The target is a DUF4219 domain-containing protein from Malvoideae, possibly a single domain of it.

Target sequence: MASSNAPSTCVPILTGIHYHVWAVKMKVYLRSLGLWKVVETDEEPSALSANPTLVQLKAYDEEMLKKDRALTCIHSGLAYHIFTSIMDLETPKGVWDKLKENMKEVI

Starting nanobody, numbered sequentially along the chain: QVQLVESGGGSVQPGESLRLSCQASGRTFGIFRMAWYRQAPGKQRELVARIGLSGKASYGDSAWGRFTISRDNTRNTVYLQMTSLNVEDTAVYYCNGPALESPNPAELEKYWGRGTQVTVSS

Predicted complex (target, then binder):
């Protein structure tokens, strides 16, 4: 749940035009939730050992959940045909970078 | 409320196969990446397989070459096809993953199933 100071609950929708406006608004939204860092840098938690402790498993799950939340936010801001073009990418950075590549301005 | 429900466990002999299912029940707005874990008696929980939304899969060392994870997004269900089972595969198998109970993507939470027992004995 976003804090009381979070931006609008409406996530901007990318339909294939105005990518640069969408990107600015989505970045602000992700930043307000503390999620932009995992999009920008794609930091990975340390790989789990074959026999992790409960503490190690919990820490890994919490970090991966940040990535999943960021990914879900970006996905919720995509029109269906755009979502299907990137749905196999599993990281928020991978999706972000692919959208930037795919949505280069055509003049 | 989202619940993950595993099924398909049971007792089999070495060399036989089982297919596990994990279905999200209750109100959901989507399931994304999902995983199977297992825990044998006296051991810590270990990853068996992961699957992304598009069906891209990865496997833990214990499952490599013998198990296949798949999904049916229209039914919110993930499967684990286990072949060439041996006694070391005896464990409780759990499914796990994030699911969304509301339209707010920041409310994504991780859920665990209660597990299904797989027993391989001669």
């Amino acid at each position: 749940m976003a804090s009381s100071n979070a931006p609008s609950t409406c996530v901007p929708i990318l339909t294939g035009i105005h990518y640069h406006v969408w990107a600015v608004k989505m970045k602000v939204y992700l930043r307000s939730l503390g999620l932009w860092k995992v999009v920008e840098t794609d930091e990975e938690p340390s790989a789990l050992s074959a026999n992790p402790t409960l503490v190690q498993l919990k820490a890994y799950d919490e970090e991966m959940l940040k990535k999943d939340r960021a990914l879900t936010c970006i996905h919720s801001g995509l029109a269906y045909h755009i979502f299907t073009s990137i749905m196999d990418l599993e990281t928020p950075k991978g999706v972000w970078d692919k959208l930037k590549e795919n949505m280069k301005e055509v003049i | 409320q989202v619940q993950l429900v595993e099924s398909g466990g049971g007792s089999v002999q070495p060399g036989e196969s089982l297919r596990l299912s994990c279905q999200a029940s209750g109100r959901t707005f989507g399931i994304f990446r999902m995983a199977w874990y297992r825990q044998a008696p006296g051991k810590q929980r270990e990853l068996v397989a992961r699957i992304g939304l598009s069906g891209k899969a990865s496997y833990g060392d214990s499952a490599w070459g013998r198990f296949t994870i798949s999904r049916d997004n229209t039914r919110n269900t993930v499967y684990l096809q286990m072949t060439s089972l041996n006694v070391e595969d005896t464990a409780v198998y759990y499914c796990n993953g994030p699911a969304l109970e509301s339209p707010n993507p920041a409310e994504l939470e991780k859920y665990w199933g209660r597990g299904t027992q797989v027993t391989v004995s001669s």

Every structure and binding outcome here is a computed prediction, not a measurement.

## Round 1: Lys110

Q: What happens when we change the binder's lysine 110 to serine, in CDR3?

A: Predicted affinity rises, and Ser110 enters the working design. The lysine lies against the target's Asp61 and forms a salt bridge with it, while serine only grazes target Leu65. Elsewhere, binder Arg33 settles against target Asp68 and binder Ser54 engages target Glu90, though binder Phe32 leaves target Thr72. These adjustments may outweigh the lost salt bridge.

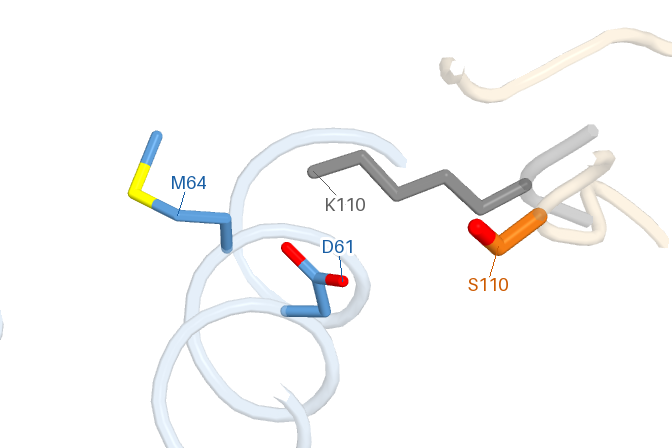
Lysine 110 (gray) to serine (orange), with target Asp61 and Met64 in blue. Throughout, dashed lines are the polar contacts of just the one model drawn; a bond that most other predictions lack is treated as absent in the text.

## Round 2: Ser54

Q: How does serine 54 to valine, in CDR2, fare?

A: Predicted affinity is essentially unchanged, so serine stays. Valine keeps the backbone hydrogen bond to target Glu90 and the contact with Asp88. It gives up serine's other contacts with Glu90 and touches target Met87 instead, apparently an even trade.

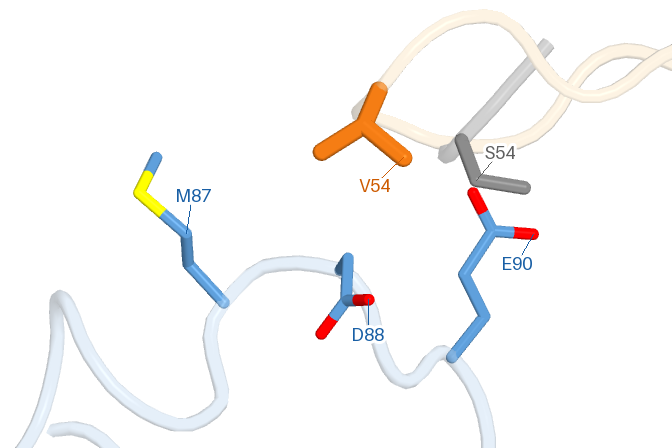
Serine 54 to valine, beside target Met87, Asp88 and Glu90.

## Round 3: Lys56 and Leu108

Q: What about lysine 56 to arginine in CDR2, with leucine 108 to phenylalanine in CDR3?

A: Predicted affinity falls sharply, and neither is kept. Either residue at 56 only brushes target Glu90. Leu108 rests on Leu65, Asp68 and Arg69 of a target helix, and phenylalanine loses the Leu65 contact. A flat ring may fit there less well, though the pairing prevents firm blame.

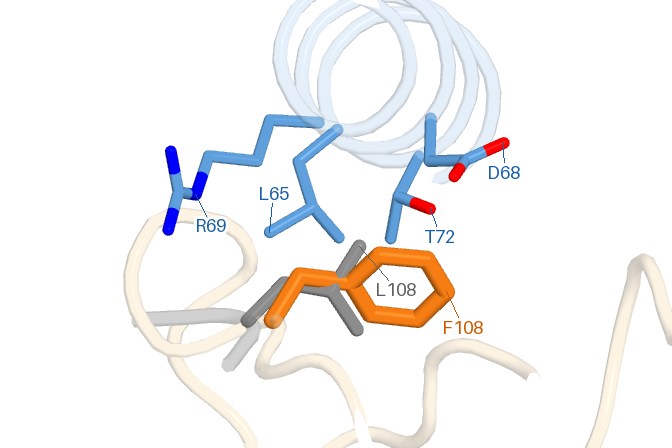
Leucine 108 to phenylalanine, with target Leu65, Asp68 and Arg69.

## Round 4: Arg33

Q: What does arginine 33 to leucine do in CDR1?

A: It brings a large fall in predicted affinity, so arginine remains. Arg33 lies against target Met64 and Asp68, pairing its charge with the aspartate. The variant cannot be placed reliably on the target. Leucine may lack the reach and polar tip that suit this spot.

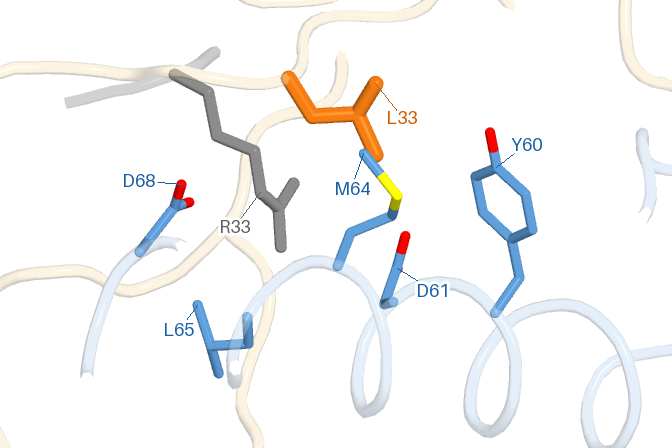
Arginine 33 to leucine, near target Met64 and Asp68.

## Round 5: Leu108

Q: And leucine 108 to tyrosine, on its own?

A: Predicted affinity falls steeply, and the working design keeps leucine. With tyrosine, no dependable binding arrangement emerges. Its large, polar-tipped ring probably suits the surface of target Leu65, Asp68 and Arg69 less well than a branched aliphatic chain.

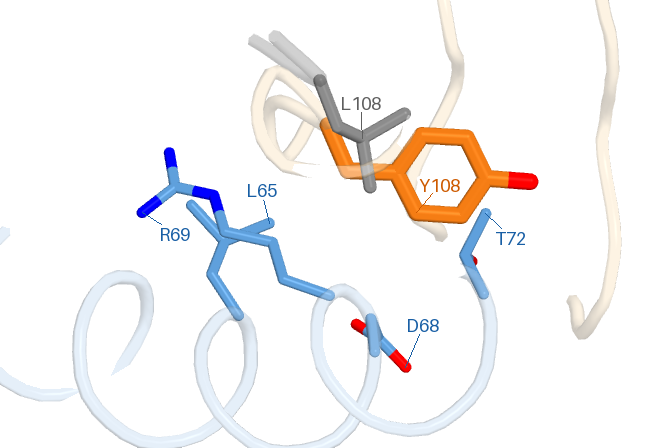
Leucine 108 to tyrosine, with target Leu65, Asp68 and Arg69.

## Round 6: Pro98 and Ala106

Q: What follows from proline 98 to lysine plus alanine 106 to phenylalanine, both in CDR3?

A: Predicted affinity falls a long way, and both are dropped. Pro98 touches target Asp68, while Ala106 touches target Leu33 and hydrogen-bonds through its backbone to target Arg69. The variant's placement is uncertain, and either replacement could be responsible.

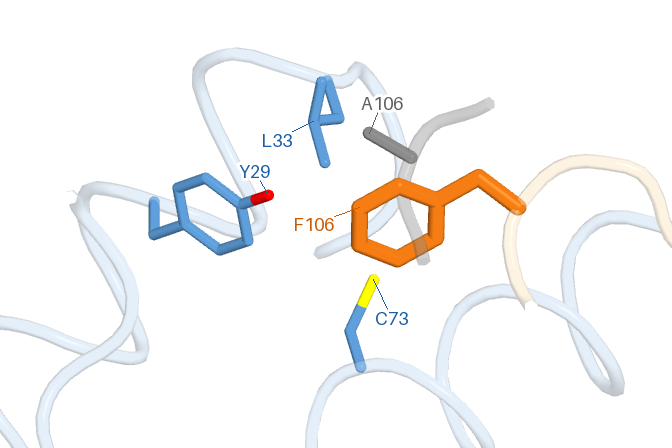
Alanine 106 to phenylalanine, with target Tyr29, Leu33 and Cys73.

## Round 7: Leu53 and Pro98

Q: How about leucine 53 to phenylalanine in CDR2, with proline 98 to asparagine?

A: Predicted affinity rises, and both join the working design. Phe53 keeps the backbone hydrogen bond to target Glu90 and adds packing against Leu71 and Glu90. Where proline simply touches target Asp68, asparagine hydrogen-bonds to it and reaches Leu65.

Binder Phe32 regains target Thr72, and hydrogen bonds form from binder Tyr37 to target Asp61 and from the binder's Pro105 backbone to Thr72. Binder Arg33 stops resting on Asp68. Both the broader ring and the amide plausibly help, but their effects cannot be separated.

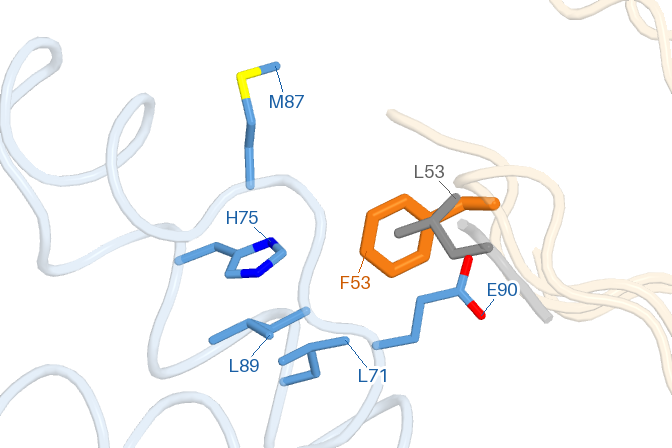
Leucine 53 to phenylalanine, near target Leu71, His75 and Glu90.

## Round 8: Ala106

Q: What is the effect of alanine 106 to lysine?

A: Predicted affinity falls, so alanine stays. Lysine still touches target Leu33 and even gains a backbone hydrogen bond to Arg69, so the contacts do not explain the result. A long, charged chain may be unwelcome beside that nonpolar leucine.

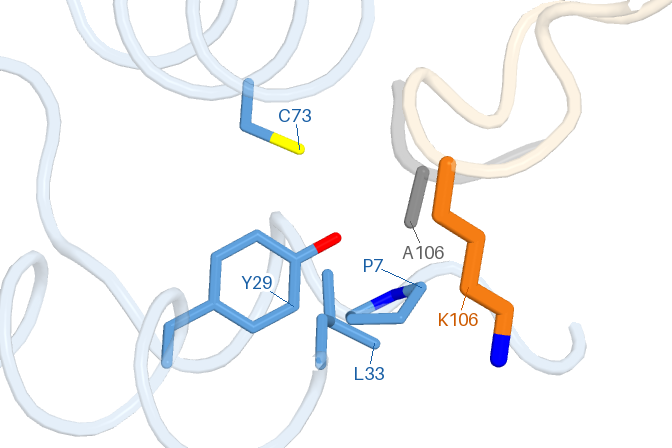
Alanine 106 to lysine, with target Tyr29, Leu33 and Cys73.

## Round 9: Leu108

Q: What if we change leucine 108 to glycine?

A: Predicted affinity falls, and leucine is retained. The backbone hydrogen bond to target Arg69 survives, but the packing against target Leu65, Asp68, Arg69 and Thr72 disappears. This suggests that the side chain contributes by covering the helix.

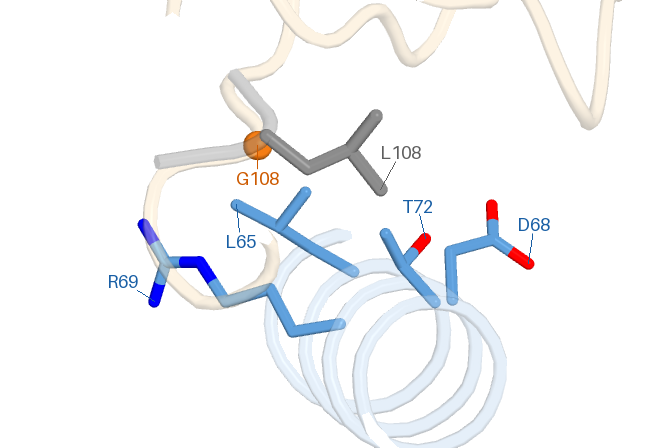
Leucine 108 to glycine, with target Leu65, Asp68, Arg69 and Thr72.

## Round 10: Pro105

Q: How does CDR3 respond to proline 105 to tyrosine?

A: Predicted affinity falls markedly, so proline stays. Tyrosine still touches target Thr72 and Ser76, but loses Cys73 and the backbone hydrogen bond to Thr72. Binder Leu108 also slips off Thr72. Proline's compact, rigid ring may hold the loop snugly against the helix.

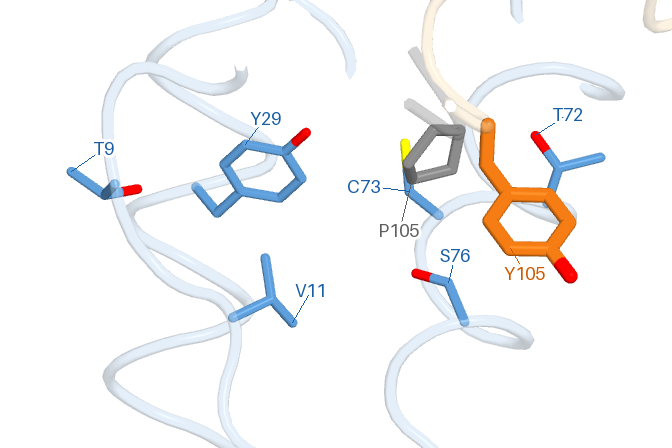
Proline 105 to tyrosine, near target Thr72, Cys73 and Ser76.

## Round 11: Arg33 and Asn104

Q: What comes of arginine 33 to tryptophan, with asparagine 104 to isoleucine in CDR3?

A: Predicted affinity falls heavily, and the pair is discarded. By now Arg33 only skims target Met64 and Asp68, as Asn104 does target Ala6 and Tyr29. The variant has no trustworthy modelled position, and such light contacts do not account for the loss.

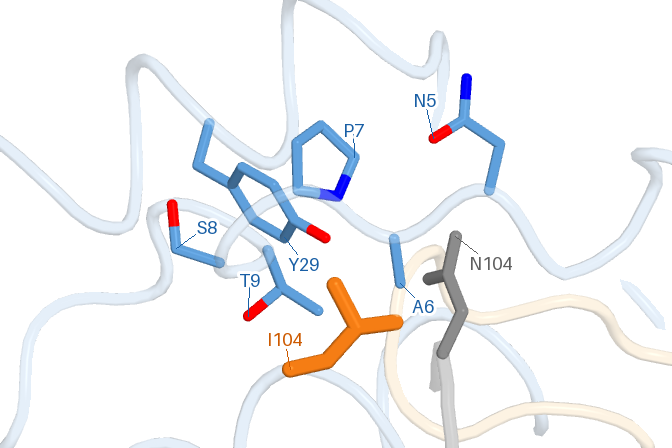
Asparagine 104 to isoleucine, overlaid on the earlier design's pose, near target Ala6 and Tyr29.

## Round 12: Arg50

Q: Where does arginine 50 to threonine, in CDR2, lead?

A: Predicted affinity rises, and the working design takes on Thr50. Arginine lies against target Tyr60, hydrogen-bonds to it and forms a salt bridge with Asp61, whereas threonine hardly reaches Tyr60. However, the binder's framework Leu47 now meets target Leu48 and Tyr60, and binder Arg33 gains a backbone hydrogen bond to target Asp68. The shorter side chain may let neighbouring surfaces close together.

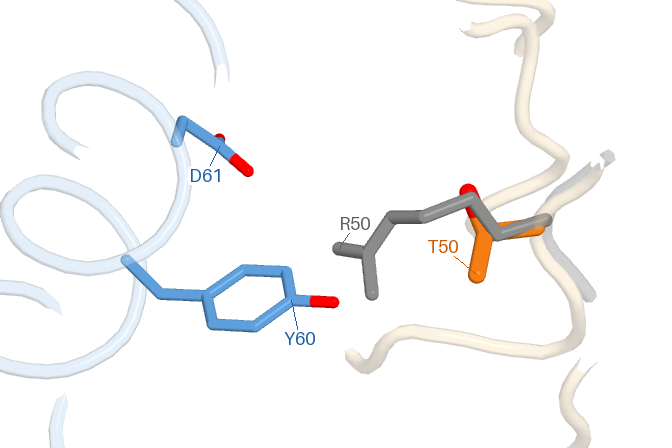
Arginine 50 to threonine, beside target Tyr60 and Asp61.

## Round 13: Arg33

Q: What does arginine 33 to tryptophan do alone?

A: Predicted affinity falls sharply, leaving arginine in place. Tryptophan keeps the contact with target Met64 and the backbone hydrogen bond to Asp68, and adds Tyr60, so the contacts offer no explanation. As with leucine, losing a flexible, positive chain near the target's aspartates may matter.

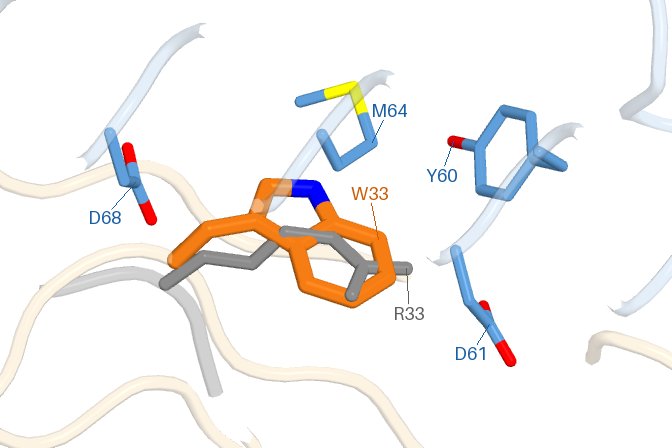
Arginine 33 to tryptophan, with target Tyr60, Asp61, Met64 and Asp68.

## Round 14: Gly55 and Leu108

Q: How do glycine 55 to tyrosine, in CDR2, and leucine 108 to arginine fare together?

A: Predicted affinity falls steeply, and neither carries forward. Gly55 hydrogen-bonds through its backbone to target Glu90, and Leu108 covers the helix around target Arg69. The variant's contacts are too uncertain to read. Tyrosine might strain the loop, or the new arginine might repel Arg69.

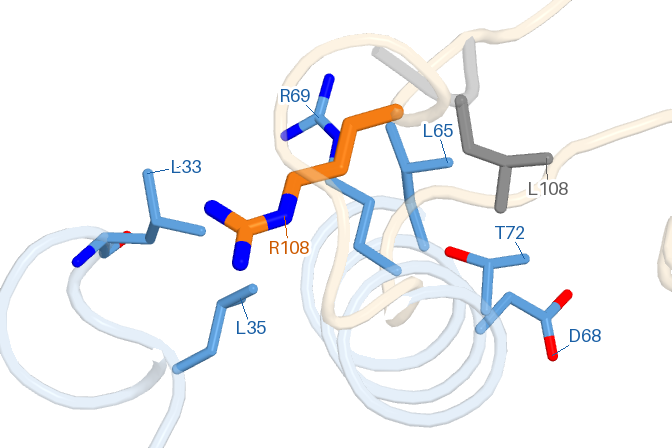
Leucine 108 to arginine, overlaid on the earlier design's pose, near target Leu65, Asp68 and Arg69.

## Round 15: Ser54 and Ala106

Q: What about serine 54 to arginine with alanine 106 to tyrosine?

A: The fall in predicted affinity is large, and both are set aside. Ser54 hydrogen-bonds to target Glu90 and the Asp88 backbone, while Ala106 sits against target Leu33. No convincing complex emerges with the bulkier pair, perhaps because of crowding at either site.

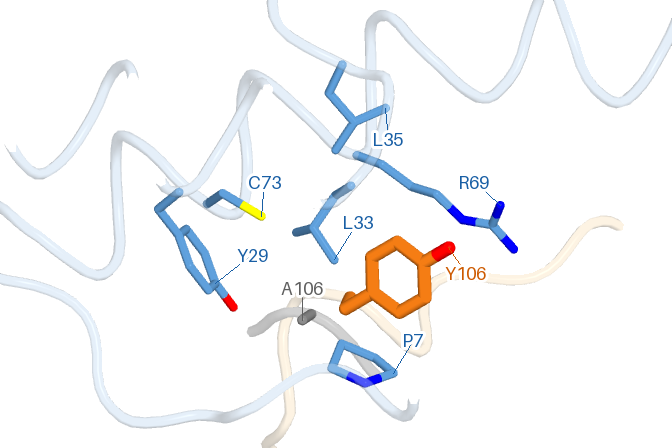
Alanine 106 to tyrosine, near target Tyr29, Leu33 and Arg69.

## Round 16: Phe53

Q: What happens with phenylalanine 53 to valine?

A: Predicted affinity falls greatly, so phenylalanine stays. The binder adopts a different pose, in which valine has no lasting contact with the target. The packing against target Leu71 and Glu90 is gone, as is the backbone hydrogen bond to Glu90. Valine is probably too short to anchor here.

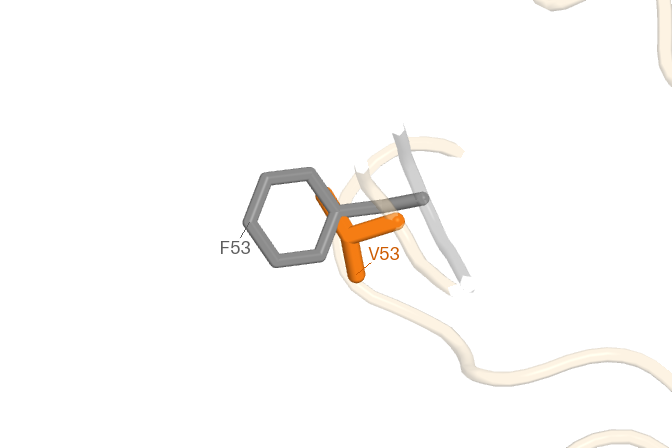
Phenylalanine 53 to valine, with the old binder overlaid on the variant's pose.

## Round 17: Ser54 and Lys56

Q: And serine 54 to histidine with lysine 56 to asparagine?

A: Predicted affinity falls sharply, and the working design stands. Asn56 packs against and hydrogen-bonds to target Glu90, which lysine only brushes. His54 loses serine's side-chain bond to Glu90 and bonds to the target backbone at Met87 instead of Asp88. Binder Phe53 also loses its packing on Glu90, and binder Leu108 leaves target Leu65. The losses may outweigh the gains, but neither replacement can be singled out.

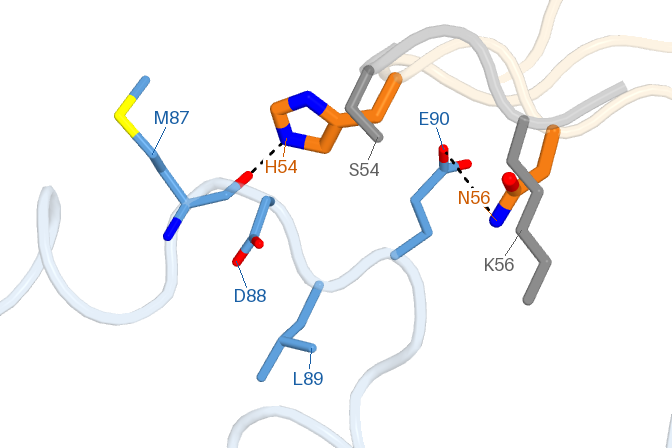
Serine 54 to histidine and lysine 56 to asparagine, with target Met87, Asp88 and Glu90.

## What this target wants

The best design combines lysine 110 to serine, leucine 53 to phenylalanine, proline 98 to asparagine and arginine 50 to threonine. Its predicted affinity is far above that of the starting nanobody, and its interface is modelled with moderate confidence.

Final sequence: QVQLVESGGGSVQPGESLRLSCQASGRTFGIFRMAWYRQAPGKQRELVATIGFSGKASYGDSAWGRFTISRDNTRNTVYLQMTSLNVEDTAVYYCNGNALESPNPAELESYWGRGTQVTVSS

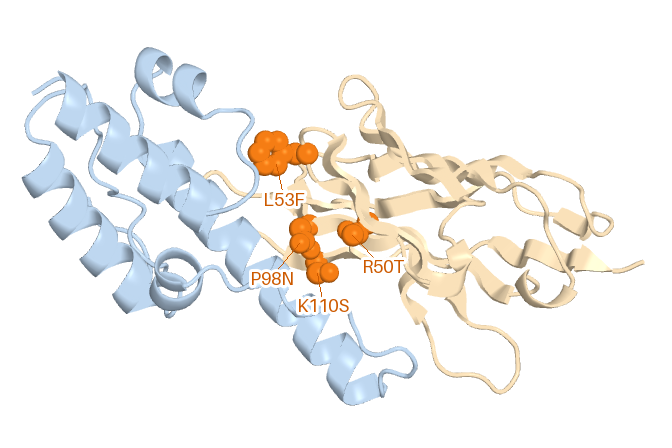
The final complex, with the target pale blue, the binder pale orange and the replaced side chains as orange spheres.

Along the target helix from Leu65 to Ser76, the predictions favor a close-fitting CDR3: aliphatic Leu108, rigid Pro105 and polar Asn98, which bonds to target Asp68. A small Ala106 suits target Leu33. In CDR2, they favor aromatic Phe53 against target Leu71, with small residues at 54 and 55 hydrogen-bonding to the loop around target Glu90. In CDR1, arginine at 33 is preferred to leucine or tryptophan.

Other modelled contacts come from binder positions that are never varied. Phe32 lies on the same helix, Leu47 meets target Leu48 and Tyr60, Tyr37 and Arg45 engage target Asp61, and Glu109 pairs with target Arg69.

The predictions disfavor tyrosine or glycine at 108, bulk at 105 or 106, and a short chain at 53. Nor do they reward every salt bridge: at 50 and 110, they favor small polar residues over long, charged ones reaching for target Asp61.